# Tuning an antibody against a DUF7718 protein

The target was a DUF7718 domain-containing protein from Nitrospirota.

Target sequence, whose residues carry no prefix below: MDKEYFLELEEGTIAYIYFKTENGDVVEFVVKLLLMLEGKWHEIMRYDSGHDCPHKDILNINGDVIRKIWYDFLDNGQALTMAITDMKENFEFYKERYQKWLKGN

Starting antibody Fv, numbered sequentially along its heavy (H:) and light (L:) chains: VH: QVQLQQWGAGLLKPSETLSLTCAVYGGSFSNASWSWIRQPPGKGLEWIGEIMPNGITKYNPSLKSRVTISVDTSKNQFSLKLSSVTAADTAVYYCARVVVRSTGSIKINWGQGTLVTVSS VL: DVVMTQSPLSLPVTPGEPASISCRSSQSLLDIQGNNDLDWYLQKPGQSPQLLIYLASNRDSGVPDRFSGSGSGTDFTLKISRVEAEDVGVYYCMQSFEWPYTFGQGTKVEIK

This is the structural model for those sequences.
């Protein structure tokens, strides 16, 4: 079973959520934090299950991954839940950091 | 608050294409999914499809070869086309704005509905 | 597709009496976040559906407290503690667990 949707965090800030389950277990997921800038959605942070290990990627204004954090102590279900919670609770911090980078820092 | 107003031809002949448009007032256009839902007379409701903020569409498998949902962001409008209609497509058609709130719940704002009748 | 089955399909009531509507899903609606992805709607005559209860048990804003929802997994119940004349219409459960989202057949509540 696949699920794909967008979670509204505030105007111009949404989370893309995708996951796949087999027999009740999460076998694949992607969670992206997206910021609307000048008519286009920009991915500023991503959690995913790639490389056989849940991880978080932080992206710069050019779309490059500048930091990667591994969660090898979590299964995919735990990591997906953590990712969604992180989006809800901390998106303002991530947005402000990214906007400072846009302003020339 | 958010209001949706829909329009389109209400009487079709078999094999024609159903075409409806929905205009959105008083709410964010970019953050939402835009959906069509129908209700045959005296029967239950059926999701037709939706277009998500990233432009990805989801169509009900029972209809997907005949359905197109598109968006005109410059007018804050979205549309439904359903090709090759038959009498089975007679229904009230609703446009809807759909948002998944941070609680995980779905918020739906419904249009007024348009009865589309396909003559025999 | 997830099949939603409502009972009863017709529910004549006397004003002031309680009413209870059952909804059963063909699979569990309990999601990975611990929510039951089940909503209840009322469609009054000539109107579009309006949300009453979301995520099985939460009343939407402005919904009177005589409406309550309960249940988990596959079995869900909507209760009206004291039916009023304005409560007539067709009640639908809807699952949002997987696409396409699906509705129950509807329960027509009317004054007898």
């Amino acid at each position: 079973m696949d699920k794909e949707y967008f979670l509204e965090l505030e105007e111009g800030t949404i989370a893309y959520i995708y996951f796949k389950t087999e027999n009740g277990d999460v076998v694949e997921f992607v969670v992206k934090l997206l910021l609307m800038l000048e008519g286009k959605w920009h991915e500023i942070m991503r959690y995913d299950s790639g490389h056989d290990c849940p991880h978080k990627d932080i992206l710069n204004i050019n779309g490059d991954v500048i930091r990667k954090i591994w969660y090898d102590f979590l299964d995919n279900g735990q990591a997906l839940t953590m990712a969604i919670t992180d989006m809800k609770e901390n998106f303002e911090f991530y947005k402000e950091r990214y906007q400072k980078w846009l302003k020339g820092n | 608050q958010v209001q949706l107003q829909q329009w389109g031809a209400g009487l079709l002949k078999p094999s024609e294409t159903l075409s409806l448009t929905c205009a959105v007032y008083g709410g964010s256009f970019s953050n939402a999914s835009w959906s069509w839902i129908r209700q045959p007379p005296g029967k239950g409701l059926e999701w037709i499809g939706e277009i998500m903020p990233n432009g990805i569409t989801k169509y009900n498998p029972s209809l997907k070869s005949r359905v197109t949902i598109s968006v005109d962001t410059s007018k804050n409008q979205f549309s439904l086309k359903l090709s090759s209609v038959t009498a089975a497509d007679t229904a009230v058609y609703y446009c809807a704005r759909v948002v998944v709130r941070s609680t995980g719940s779905i918020k739906i704002n419904w249009g007024q509905g348009t009865l589309v009748t396909v003559s025999s | 597709d997830v099949v939603m089955t409502q009972s009863p399909l017709s529910l004549p009531v006397t004003p002031g009496e309680p009413a209870s509507i059952s909804c059963r899903s063909s699979q569990s609606l309990l999601d990975i976040q611990g929510n039951n992805d089940l909503d209840w709607y009322l469609q009054k005559p000539g109107q579009s559906p309006q949300l009453l209860i979301y995520l099985a048990s939460n009343r939407d804003s402005g919904v009177p407290d005589r409406f309550s929802g309960s249940g988990s997994g596959t079995d869900f119940t909507l209760k009206i503690s004291r039916v009023e004349a304005e409560d007539v219409g067709v009640y639908y459960c809807m699952q949002s667990f997987e696409w396409p989202y699906t509705f129950g057949q509807g329960t027509k509540v009317e004054i007898k």

All structures and binding outcomes here were computed, and none was measured.

## Trial 1: H:53, H:99 and H:101

With H:proline 53 to leucine, H:valine 99 to proline and H:arginine 101 to phenylalanine, predicted binding went far down. H:Pro53 in CDR-H2 had rested against the target's Phe6 and Ile14, and H:Val99 in CDR-H3 against Glu8. The variant could not be placed reliably, leaving the cause unclear. The starting antibody remained the working design, to be replaced only by an improvement.

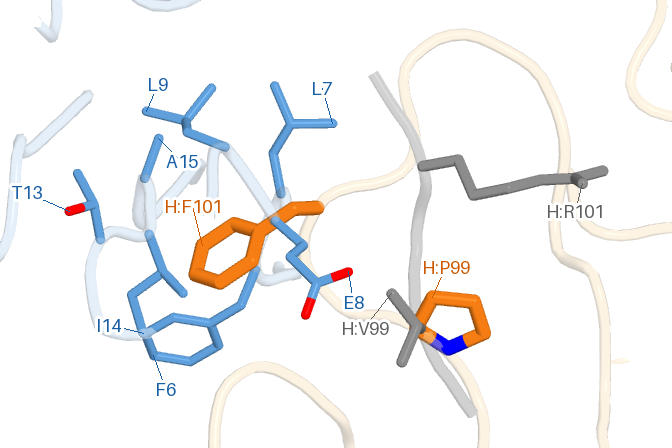
H:arginine 101 to phenylalanine and H:valine 99 to proline, overlaid on the earlier pose near Leu7 and Glu8, with old side chains gray, new ones orange and target residues blue. Each close-up shows one of several predicted models, with close polar atoms joined by dashes; a bond that most other predictions lack is treated as absent in the text.

## Trial 2: H:28, H:58 and L:32

After H:serine 28 to histidine, H:lysine 58 to aspartate and L:isoleucine 32 to leucine, the binder showed a large loss in predicted affinity. H:His28 kept the hydrogen bond to Glu11, but H:Asp58 lost the one to Glu4's backbone and may have been repelled by that acidic residue. L:Leu32 held Phe19 while letting go of Val26 and Leu80.

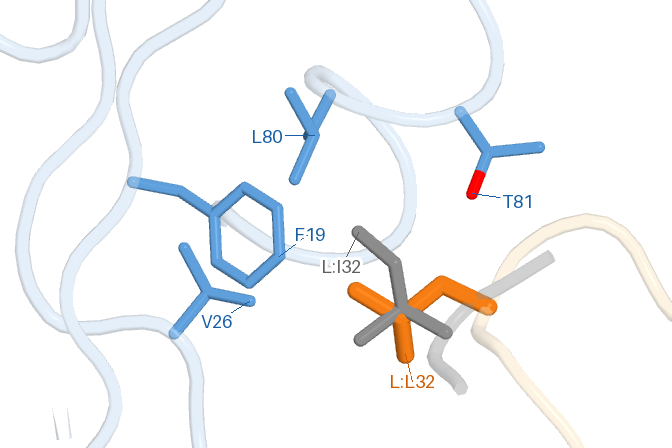
L:isoleucine 32 to leucine, beside Phe19, Val26 and Leu80.

## Trial 3: H:58 and L:98

The binder with H:lysine 58 to histidine and L:glutamate 98 to tyrosine roughly matched the working design in predicted affinity. H:His58 bonded to Glu4 itself instead of its backbone, and L:Tyr98 lay against Met1 and Asp2, where glutamate had only grazed Met1. The extra contact brought no clear benefit, and neither mutation was kept.

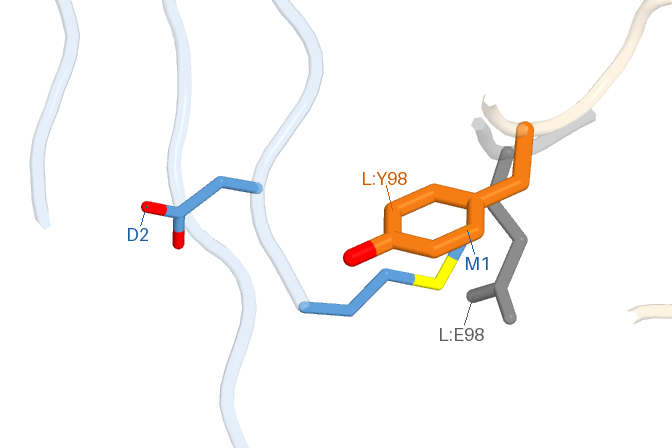
L:glutamate 98 to tyrosine, beside Met1 and Asp2.

## Trial 4: H:102, L:96 and L:98

With H:serine 102 to tyrosine, L:serine 96 to glycine and L:glutamate 98 to aspartate, predicted binding went down. The backbone hydrogen bonds from H:102 to Lys88 and L:96 to Lys3 survived, and the tyrosine added contact with Lys88. These contacts did not explain the drop, though glycine might have loosened CDR-L3.

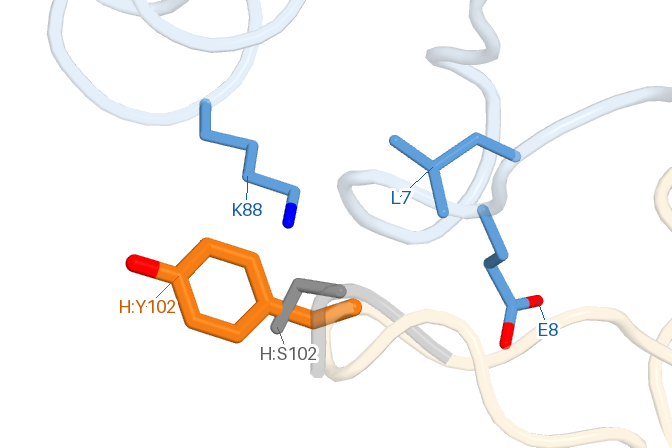
H:serine 102 to tyrosine, near Leu7, Glu8 and Lys88.

## Trial 5: H:53, H:97 and H:99

After H:proline 53 to tyrosine, H:arginine 97 to tyrosine and H:valine 99 to asparagine, predicted affinity fell steeply. No trustworthy complex emerged. Tyrosine may have crowded the proline's spot against Phe6 and Ile14, while replacing H:Arg97 removed a positive charge near Glu8.

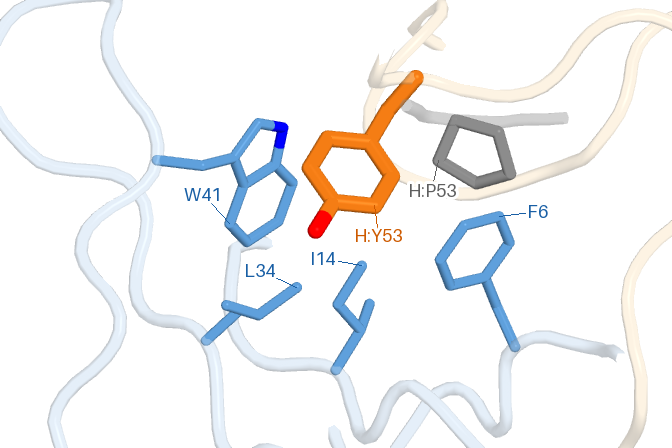
H:proline 53 to tyrosine, near Phe6, Ile14, Leu34 and Trp41.

## Trial 6: H:100 and L:99

The binder with H:valine 100 to threonine and L:tryptophan 99 to arginine was predicted to bind about as well as the working design. Threonine, shaped much like valine, preserved the contacts with Tyr5 and Leu7 and the backbone pairing with Glu8.

L:Arg99 reached Glu4's backbone, where tryptophan had made no lasting contact, and H:Lys58 switched to a salt bridge with Glu4. CDR-L1, however, lost touch with the helix residues Leu80 and Ile84. Gains and losses may have cancelled, and the pair was set aside.

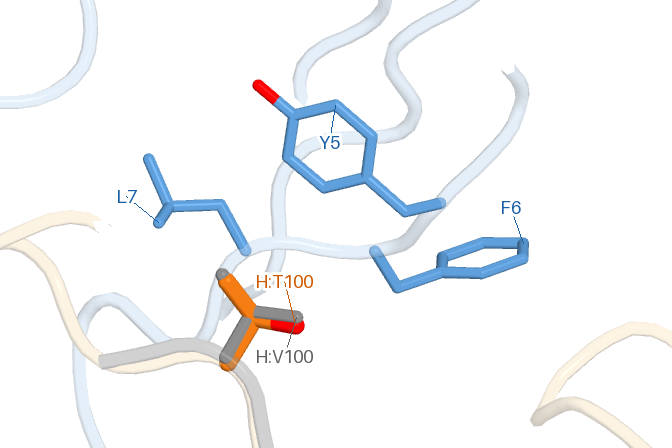
H:valine 100 to threonine, beside Tyr5, Phe6 and Leu7.

## Trial 7: H:52 and H:102

With H:methionine 52 to phenylalanine and H:serine 102 to glutamate, predicted binding dropped sharply. The model found no dependable placement. Flexible H:Met52 had fitted against Glu4 and Phe6, where a rigid ring might not, and the new glutamate could have been unwelcome near Glu8 despite nearby Lys88.

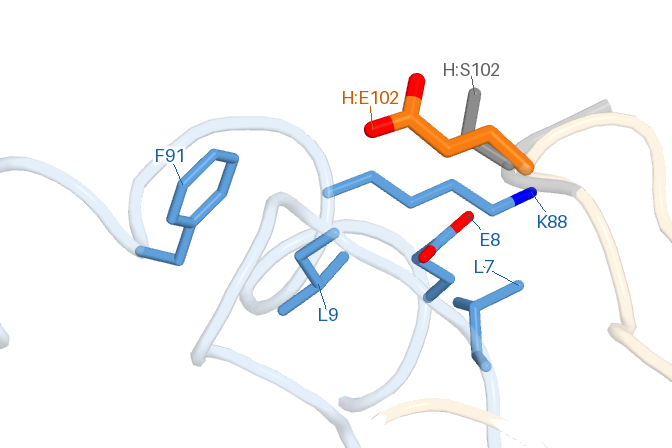
H:serine 102 to glutamate, near Leu7, Glu8 and Lys88.

## Trial 8: H:56, H:58 and H:101

After H:isoleucine 56 to glutamine, H:lysine 58 to glycine and H:arginine 101 to tyrosine, the binder showed a large loss in computed affinity. Its position on the target was uncertain. H:Ile56 and H:Arg101 had made only glancing contacts, but glycine could not supply H:Lys58's side-chain bond to Glu4, one plausible cost.

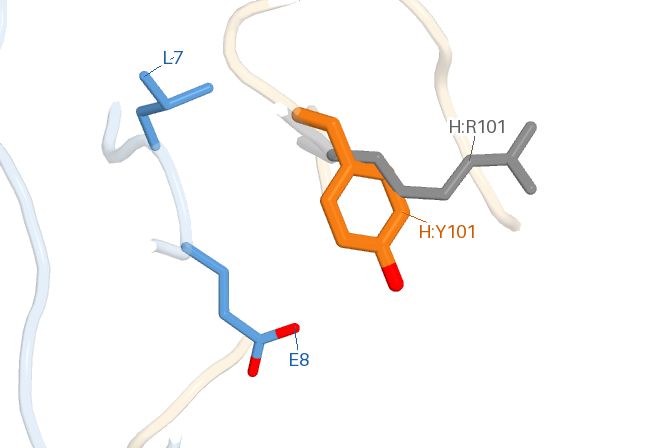
H:arginine 101 to tyrosine, overlaid on the earlier pose near Leu7 and Glu8.

## Trial 9: H:30 and H:53

The binder with H:serine 30 to aspartate and H:proline 53 to serine underperformed the working design in the predictions. H:Asp30 stayed peripheral, while small, polar H:Ser53 left Ile14 and only brushed Phe6. H:Asn31 also lost its hydrogen bonds to Glu8 and Glu10. New contacts elsewhere, including with Trp41 and Tyr5, apparently did not compensate.

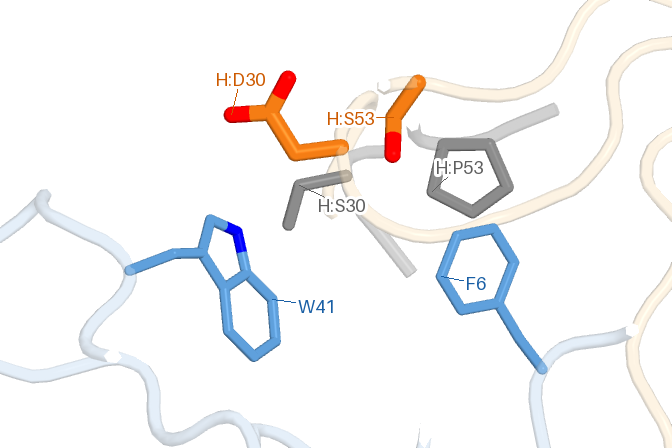
H:proline 53 to serine and H:serine 30 to aspartate near Phe6 and Trp41, with the old binder overlaid on the new pose.

## Trial 10: H:54, H:100 and L:97

With H:asparagine 54 to phenylalanine, H:valine 100 to phenylalanine and L:phenylalanine 97 to tyrosine, predicted binding went up. H:Asn54 had touched only Phe6, whereas H:Phe54 also reached Leu34 and Trp41, and H:Ile56 joined it against Phe6. H:Phe100 and L:Tyr97 kept their predecessors' partners.

Covering this hydrophobic patch on the target's strands with an aromatic ring was a likely source of the gain, though no mutation was tested alone. All three entered the working design.

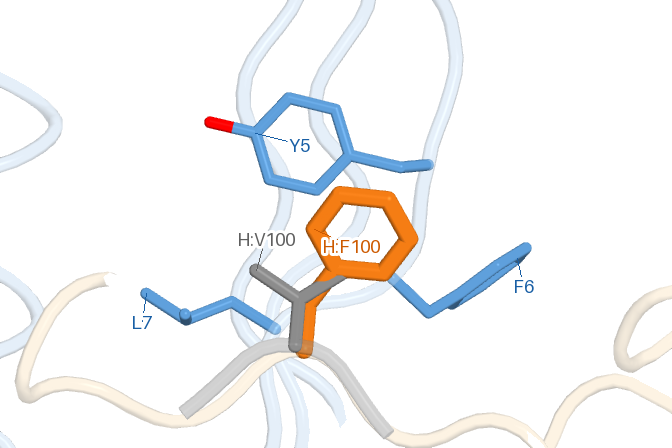
H:valine 100 to phenylalanine, beside Tyr5, Phe6 and Leu7.

## Trial 11: H:31 and H:102

After H:asparagine 31 to serine and H:serine 102 to proline, the binder showed a gain in predicted affinity. H:Ser31 in CDR-H1 retained the hydrogen bond to Glu8 and traded Ile14 for Trp41. H:Pro102 kept the backbone bond to Lys88 and now nestled against Leu9 instead of that lysine. Its ring may also have steadied CDR-H3. Both mutations were carried forward.

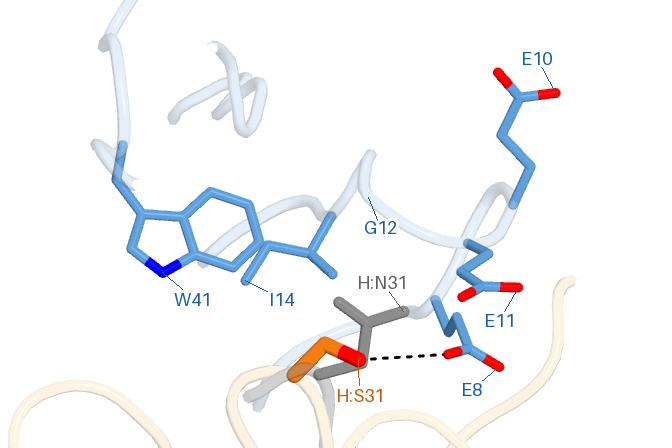
H:asparagine 31 to serine, near Glu8, Ile14 and Trp41.

## Trial 12: H:31, H:99 and L:97

The binder with H:serine 31 to methionine, H:valine 99 to arginine and L:tyrosine 97 to isoleucine fell far short of the working design in predicted affinity. H:Met31 spread across Glu8, Glu11, Gly12, Ile14 and Trp41 but gave up the hydrogen bond. H:Arg99 formed a salt bridge with Glu8, while L:Ile97 largely lost hold of Met1. Touching more residues did not guarantee a better fit.

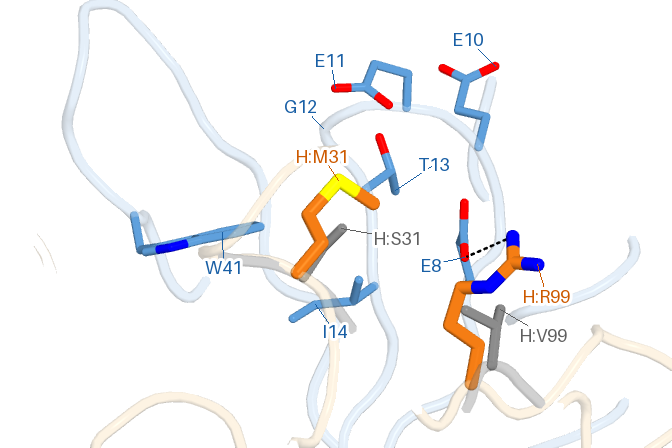
H:serine 31 to methionine and H:valine 99 to arginine, near Glu8, Ile14 and Trp41.

## Trial 13: H:102 and L:97

With H:proline 102 to phenylalanine and L:tyrosine 97 to leucine, predicted binding declined. H:Phe102 added contact with Leu7 and Lys88 and paired with Glu8's backbone, but H:Pro53 slipped off Ile14. Like isoleucine before it, L:Leu97 only skimmed Met1, suggesting that this position needed an aromatic ring.

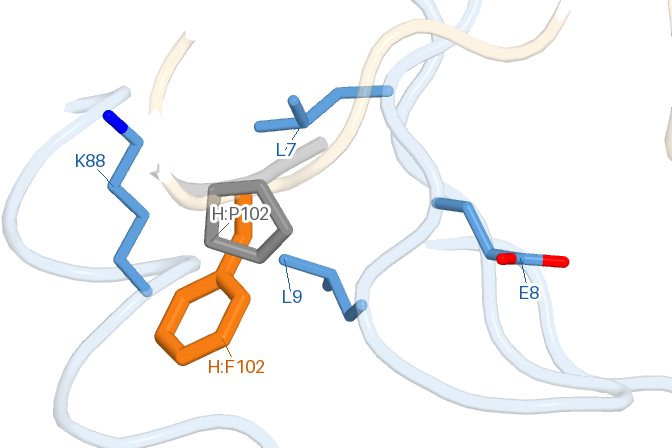
H:proline 102 to phenylalanine, beside Leu7, Glu8, Leu9 and Lys88.

## Trial 14: H:53 and L:96

After H:proline 53 to valine and L:serine 96 to threonine, the binder showed a large loss in predicted affinity. H:Val53 still met Phe6 and Ile14, and L:Thr96 kept the backbone bond to Lys3, so the contacts offered no explanation. Proline may have mattered for loop shape as well as hydrophobicity.

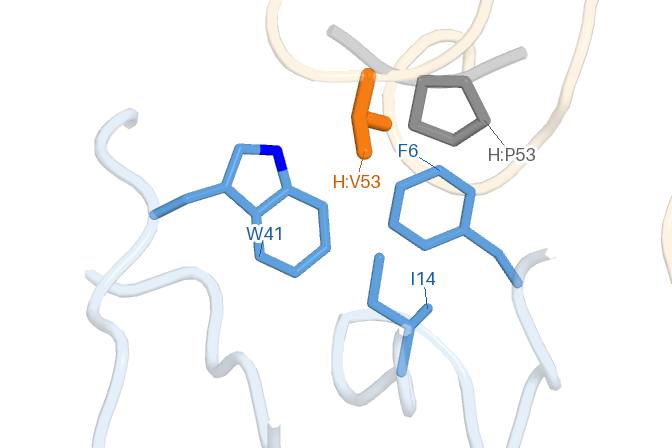
H:proline 53 to valine, near Phe6, Ile14 and Trp41.

## Trial 15: H:31, H:54 and H:56

The binder with H:serine 31 to arginine, H:phenylalanine 54 to tyrosine and H:isoleucine 56 to tyrosine was predicted to bind far more weakly than the working design. No reliable arrangement was found. All three side chains grew, possibly overfilling the region around Phe6 and Trp41, where the originals had already made close contact.

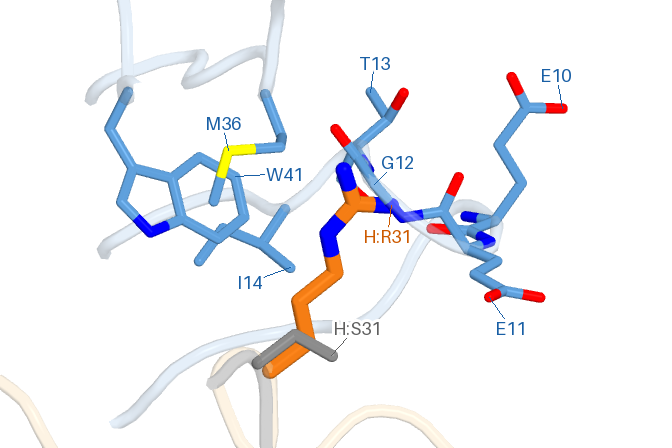
H:serine 31 to arginine, overlaid on the earlier pose near Glu11, Ile14 and Trp41.

## Trial 16: H:54, H:101 and H:102

With H:phenylalanine 54 to asparagine, H:arginine 101 to leucine and H:proline 102 to serine, predicted binding went far down. H:Leu101 stayed marginal, while the two reversions stripped away hydrophobic contact. H:Asn54 no longer reached Leu34 or Trp41, H:Ile56 left Phe6, and H:Ser102 lost Leu9.

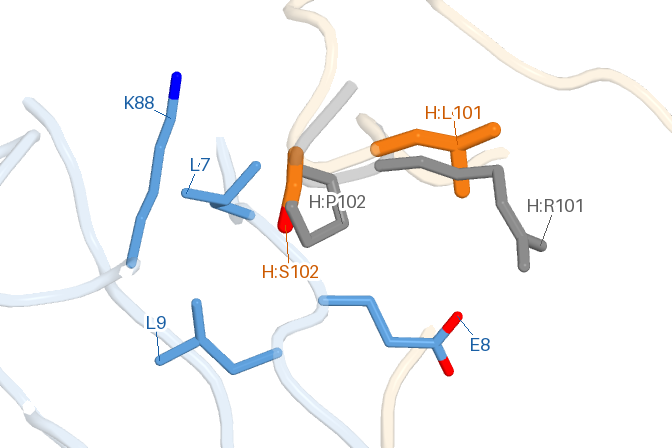
H:proline 102 to serine and H:arginine 101 to leucine, near Leu7, Leu9 and Lys88.

## Trial 17: H:30, H:54 and L:97

After H:serine 30 to arginine, H:phenylalanine 54 to asparagine and L:tyrosine 97 to phenylalanine, computed affinity dropped heavily. H:Arg30 gained contact with Met36 and a bond to Gly39's backbone, and L:Phe97 still covered Met1. Leu34 and Trp41 again lost their partner at H:54, strengthening the inference that its ring mattered.

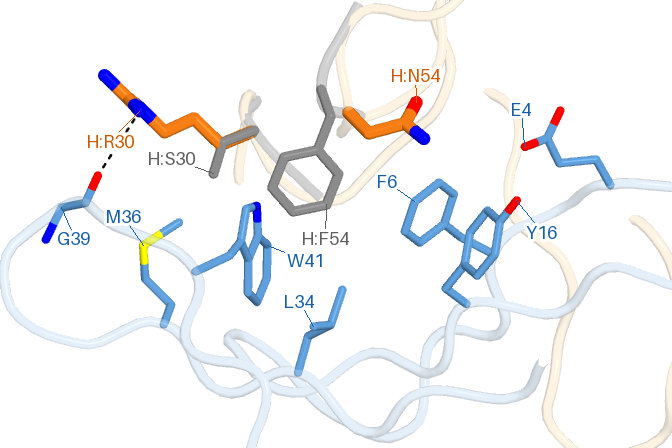
H:phenylalanine 54 to asparagine and H:serine 30 to arginine, near Phe6, Leu34, Met36 and Trp41.

## Trial 18: H:97, H:107 and L:99

The binder with H:arginine 97 to lysine, H:lysine 107 to leucine and L:tryptophan 99 to arginine was predicted to outbind the working design. H:Lys97 formed a salt bridge with Glu8, which arginine had only grazed, and H:Ser28 added a hydrogen bond there. L:Arg99 again bonded to Glu4's backbone, while H:Leu107 had no persistent target contact. H:Val99 and H:Phe100 lost some packing.

Better pairing with the acidic strand plausibly helped, although L:Arg99 had been part of an even result in trial 6. All three mutations were kept.

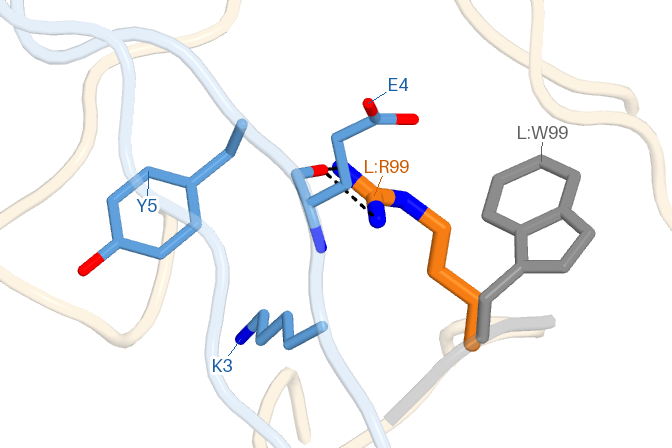
L:tryptophan 99 to arginine, beside Lys3, Glu4 and Tyr5.

## The resulting design

The best design combined the mutations from trials 10, 11 and 18. It had a confidently modelled interface and was predicted to bind far better than the start.

Final sequence: VH: QVQLQQWGAGLLKPSETLSLTCAVYGGSFSSASWSWIRQPPGKGLEWIGEIMPFGITKYNPSLKSRVTISVDTSKNQFSLKLSSVTAADTAVYYCAKVVFRPTGSILINWGQGTLVTVSS VL: DVVMTQSPLSLPVTPGEPASISCRSSQSLLDIQGNNDLDWYLQKPGQSPQLLIYLASNRDSGVPDRFSGSGSGTDFTLKISRVEAEDVGVYYCMQSYERPYTFGQGTKVEIK

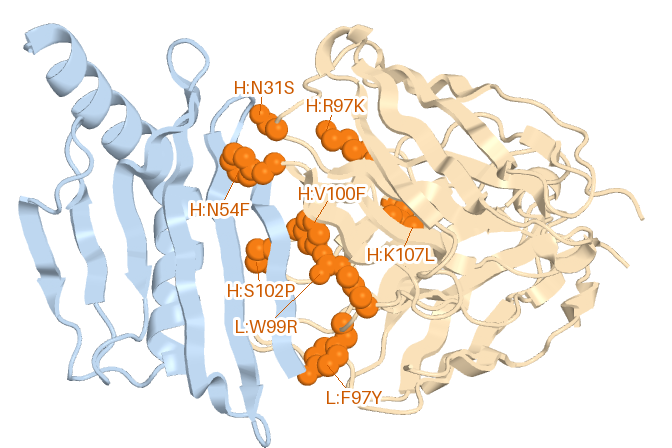
The final complex, with the target pale blue, the binder pale orange and side chains that differed from the start as orange spheres.

## What this target wants

The predictions favored hydrophobic cover for Phe6, Ile14, Leu34 and Trp41, supplied by H:Met52, H:Pro53, H:Phe54 and H:Ile56. Along the same strand as Phe6, they favored positive partners for the glutamates: H:Lys58 and L:Arg99 at Glu4, and H:Lys97 at Glu8, supported by small serines at H:28 and H:31.

In the final model, H:Phe100 and H:Thr103 met Tyr5, while H:Pro102 lay against Leu7 and Ile84. The light chain contributed an aromatic at L:97 for Met1, backbone bonds to Lys3, hydrophobic L:Ile32 for Phe19 and Leu80, and polar L:Gln33 for Thr81.

The predictions argued against replacing H:Pro53, H:Phe54 or H:Val99, enlarging H:31, putting aspartate or glycine at H:58, or making L:97 aliphatic. Because mutations always came in groups, these preferences remained inferences about individual positions.